The starting design is a 71-residue helical minibinder set against the CID domain of human SR-related and CTD-associated factor 4. All structures and changes in binding described here come from computation, not from measurement.

Target sequence: MDAVNAFNQELFSLMDMKPPISRAKMILITKAAIKAIKLYKHVVQIVEKFIKKCKPEYKVPGLYVIDSIVRQSRHQFGTDKDVFGPRFSKNITATFQYLYLCPSEDKSKIVRVLNLWQKNGVFKIEIIQPLLDMAAGTS

Starting binder sequence: MDEDEFPSDYSPEELAELLREFDEVLAVIAAEGVDEDDPDFWAAFMDVFAAAVGRGISADELLRRLREAEQ

The binder's second helix supplies most of the interface. Its W42, F45, M46 and F49 cover a patch formed by target R23, M26, I27, Y64 and S68, while its A50 rests against target R71, Q72 and H75. From the third helix, L63 and L66 meet the target around A24. Binder D37, D40, D47 and D60 form salt bridges with target K109, R112, R71 and K31, respectively.

## Variant 1: A50H

A50H pushes predicted binding sharply downward. The histidine keeps alanine's neighbours, target R71, Q72 and H75, and adds a hydrogen bond to Q72, but binder V53 loses its contact with Q72. The ring may be too bulky for a spot where the second helix lies close to the target. The starting design is retained.

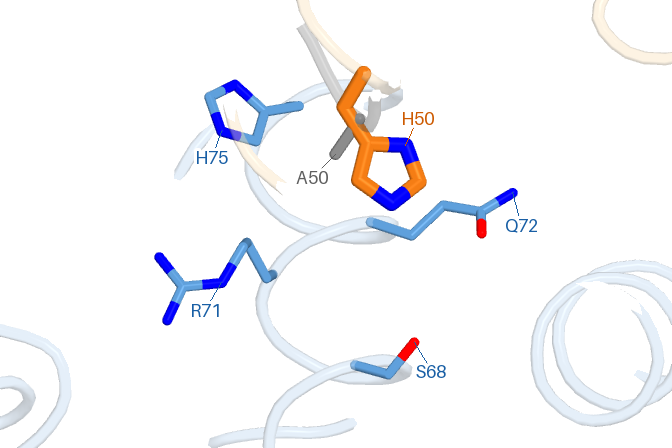
A50H beside target S68, R71, Q72 and H75, with the old side chain in gray, the new one in orange and target residues in blue. Only one of the repeated predictions is pictured each time, with dashes for its possible hydrogen bonds; some don't hold up in repeat predictions, and the text doesn't count them.

## Variant 2: W42Y

With W42Y, the binder is predicted to hold the target about as tightly as before. Tryptophan touches target R23, M26 and Y64. Tyrosine gives up R23, reaches D67, and hydrogen-bonds to S68 and the Y64 backbone. These polar gains may simply offset the loss of the larger ring, and the mutation is not kept.

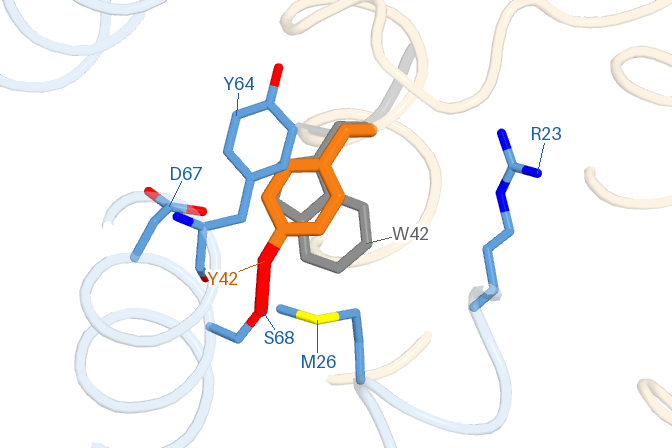
W42Y among target R23, M26, Y64, D67 and S68.

## Variant 3: D40G

When D40G is tried, modelled binding drops. Aspartate, near the start of the second helix, forms a salt bridge with target R112, which glycine hardly reaches. Losing the charge pair is a plausible cause, and glycine may also loosen the helix. D40 stays.

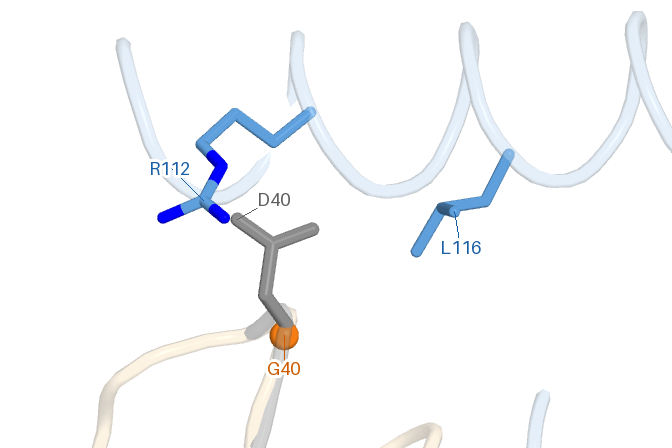
D40G with target R112 and L116.

## Variant 4: W42H

For W42H, predicted binding to the target is higher. Histidine stays against target Y64, gives up tryptophan's packing with R23 and M26, and hydrogen-bonds to D67. Binder F41 now meets target R23, and binder M46 meets M26. Tyrosine also touched D67 but did not hydrogen-bond to it, which suggests that a compact ring able to pair with this carboxylate suits the site. This becomes the best design so far, and later variants carry W42H.

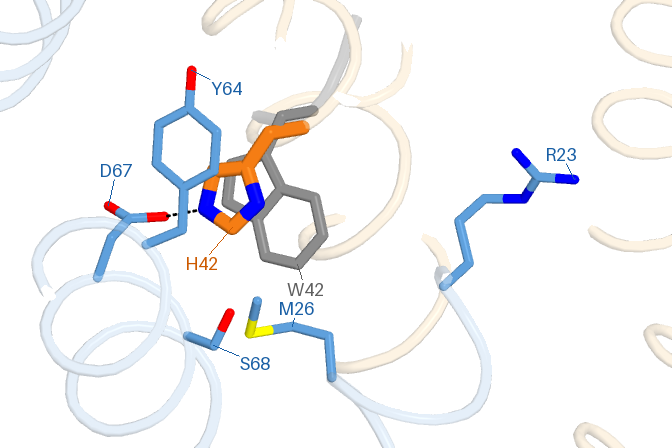
W42H among target R23, M26, Y64, D67 and S68.

## Variant 5: A43S

A43S yields a binder expected to be on par with the best design so far. Alanine, on the second helix, only grazes target R71 and L116, whereas serine hydrogen-bonds to R71. Binder D40 meanwhile loses its packing against target R112, so gain and loss may cancel. The variant is set aside.

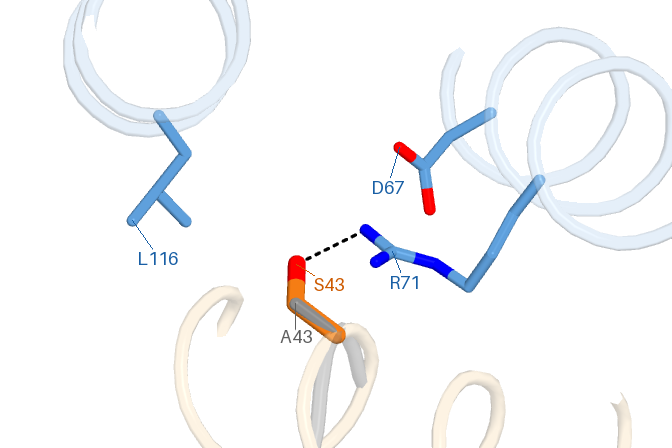
A43S near target D67, R71 and L116.

## Variant 6: M46F

With the best design so far as the baseline, M46F leaves computed affinity about level. Phenylalanine preserves methionine's contacts with target M26 and S68 and adds I27, while binder D47 loses its packing against target R71. This central position seems to accept either hydrophobic side chain. M46 is retained.

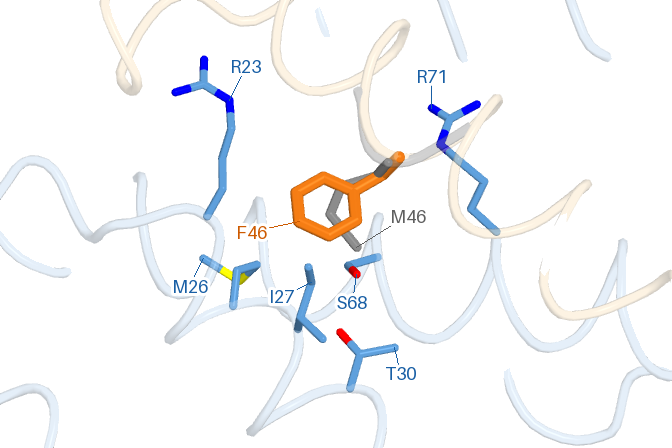
M46F surrounded by target R23, M26, I27, T30, S68 and R71.

## Variant 7: A51E

A51E moves predicted binding essentially nowhere. Alanine and glutamate alike only brush target H75 from the second helix, so the added charge appears to find no useful partner. The mutation is not carried forward.

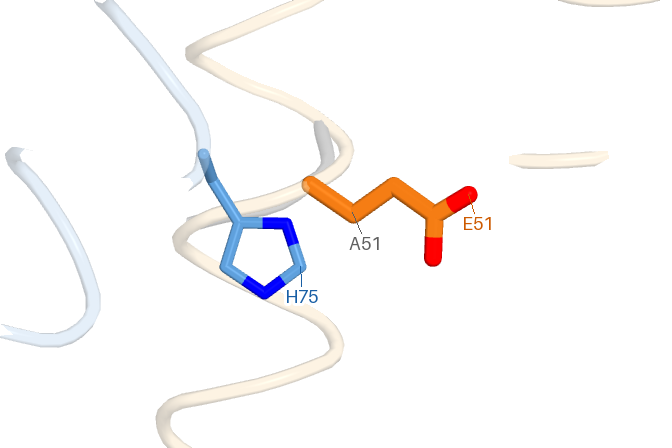
A51E beside target H75.

## Variant 8: F45R

With F45R, the binder is predicted to hold the target far less tightly. Phenylalanine lies against target R23 and I27, whereas arginine loses I27 and places its positive charge near that of R23. Binder D37 and D40 also lose packing contacts. Repulsion combined with lost hydrophobic contact is the likely explanation, and F45 stays.

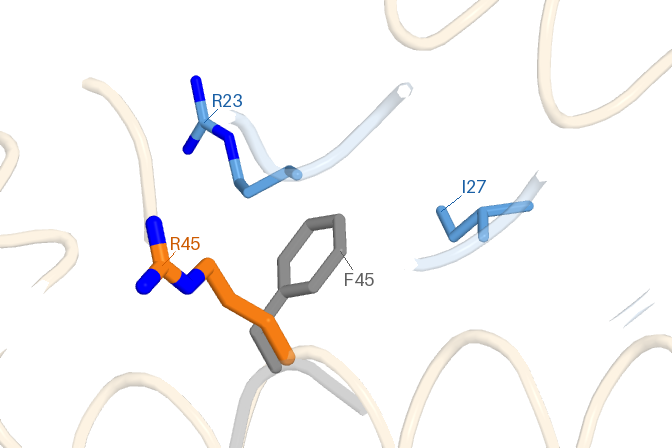
F45R with target R23 and I27.

## Variant 9: V34G+E36D+A43F

When V34G+E36D+A43F is tried, modelled binding holds steady. In the binder's loop, position 34 still scarcely reaches target R23, while D36 keeps glutamate's P20 contact and R23 salt bridge and adds packing against I21 and R23. F43 spreads across target D67, R71, L116 and N120, well beyond alanine's reach. However, binder F41, M46 and D47 lose packing against target R23, M26 and R71, respectively, so contact seems to be redistributed without net benefit. None of the mutations is kept.

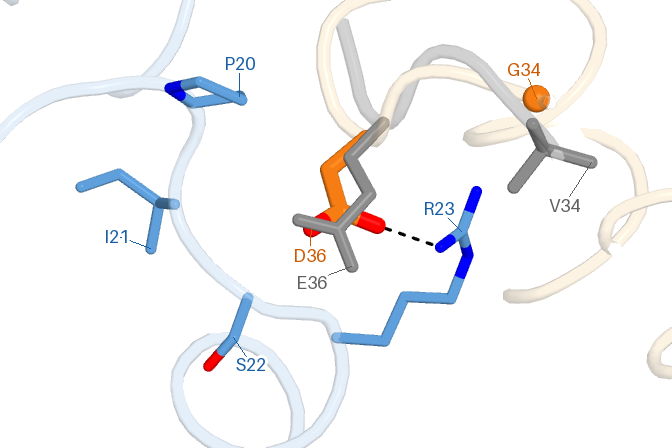
E36D and V34G near target P20, I21, S22 and R23.

## Variant 10: A31E+V34P+A43S

For A31E+V34P+A43S, predicted binding is lower. Position 31, in the binder's first helix, has no stable target contact before or after. Proline presses on target R23, which valine only skimmed, and S43 again hydrogen-bonds to target R71. Binder D37, D40 and F41 lose packing against target P20, R112 and R23, respectively. Because A43S alone was neutral, suspicion falls on the other mutations, perhaps a loop stiffened by proline, but neither is isolated. The set is discarded.

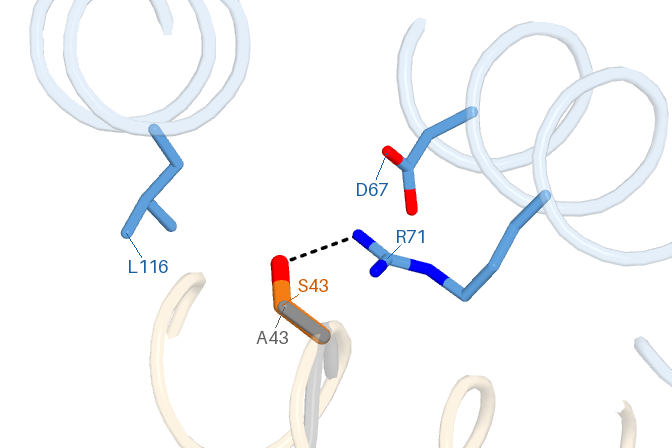
A43S, from A31E+V34P+A43S, with target D67, R71 and L116.

## Variant 11: A43S+A51K+R67E

A43S+A51K+R67E gives a binder expected to be slightly better than the best design so far. S43 makes its hydrogen bond to target R71, and K51 lies against target H75, which alanine and glutamate only brushed. In the third helix, R67 had marginal contact with target A24 and L28, and E67 has no lasting contact. Lysine's long chain may help, as may a more negative charge near a basic target surface, but the small gain cannot be assigned to one mutation. All three are carried forward.

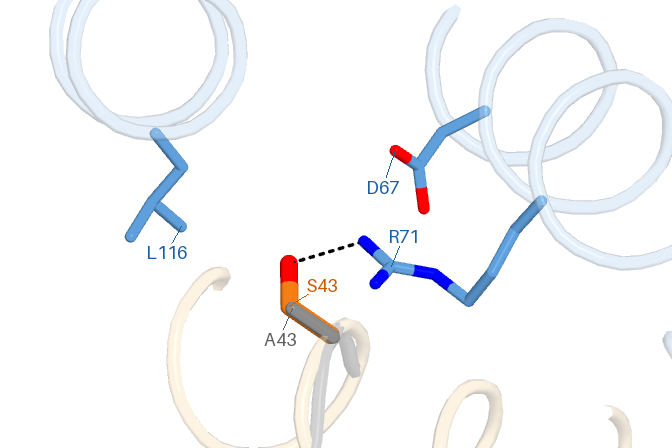
A43S, from A43S+A51K+R67E, with target D67, R71 and L116.

## Variant 12: E36I+D47Q+K51T

Relative to the best design so far, E36I+D47Q+K51T greatly lowers predicted affinity. Beforehand, binder E36 contacts target P20 and R23, D47 forms a salt bridge with target R71 and a hydrogen bond with H75, and K51 also touches H75. The variant cannot be placed reliably on the target, so its new contacts are unknown. Removing two acids that face arginines could explain the decline, although the individual effects are unresolved. These mutations are dropped.

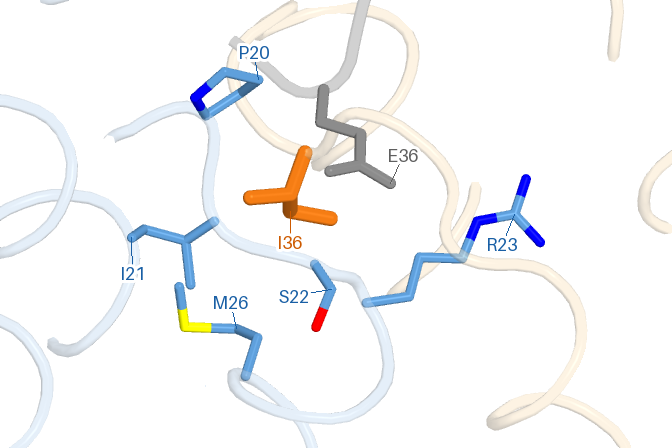
E36I with target P20, I21, S22, R23 and M26.

## Variant 13: L19I

L19I nudges predicted binding slightly upward. Neither leucine nor isoleucine makes persistent contact with the target from this position in the first helix, so the contacts do not explain the gain. The mutation is kept.

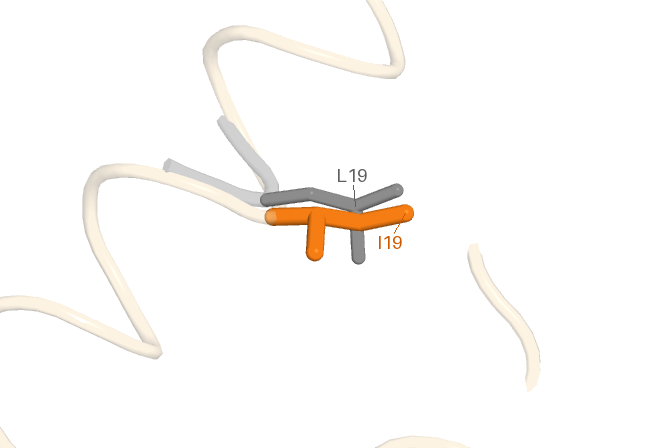
L19I, with no target residue close enough to be drawn.

## Variant 14: F45G+F49E+G54Q

With F45G+F49E+G54Q, the binder is predicted to hold the target much less tightly. Before mutation, both phenylalanines cover target I27, F45 also meets target R23, and G54 lies at the fringe of target Q72, H75 and Q76. No dependable bound arrangement emerges afterward. Stripping the aromatic cover from I27 and offering it a charge is a likely cause, though a contribution from G54Q cannot be excluded. The variant is rejected.

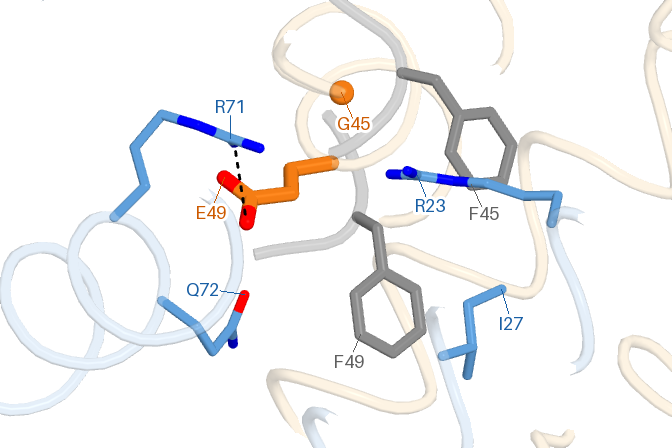
F45G and F49E with target R23, I27, R71 and Q72.

## The final design

The best design overall is variant 13, which carries L19I+W42H+A43S+A51K+R67E. Its predicted binding is far better than that of the starting design, and its interface is modelled with confidence.

Final binder sequence: MDEDEFPSDYSPEELAELIREFDEVLAVIAAEGVDEDDPDFHSAFMDVFAKAVGRGISADELLRRLEEAEQ

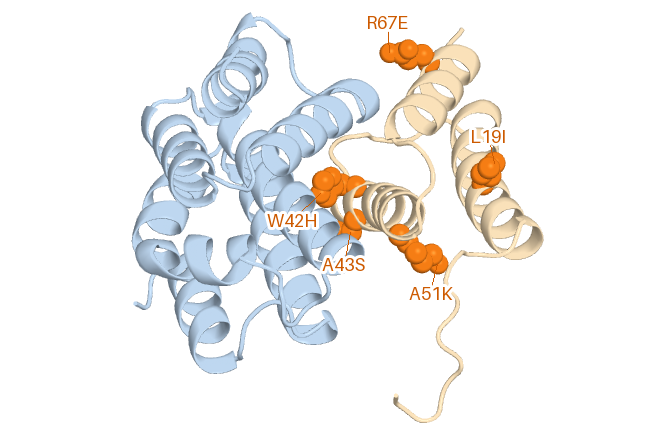
The whole final complex, with the target in pale blue, the binder in pale orange and side chains that differ from the start as orange spheres.

## What this target wants from a binder

The predictions favor a hydrophobic centre bordered by acids. Binder F45, F49 and L63 cover target I27, and methionine or phenylalanine serves at position 46, against target M26 and S68. Around them, binder D37, D40, D47 and D60 pair with target K109, R112, R71 and K31, although only D40 was mutated alone.

At binder position 42, histidine is favored over tryptophan or tyrosine; in the final design it rests on target Y64 and hydrogen-bonds to D67 and R23. Position 50 appears to need a small side chain, whereas positions 43 and 51 are more tolerant, with serine and lysine favored only as part of a combination. The predictions argue against bulk at position 50, a positive charge at position 45 beside target R23, loss of the aromatic cover over I27, and removal of acids that face the target's arginines.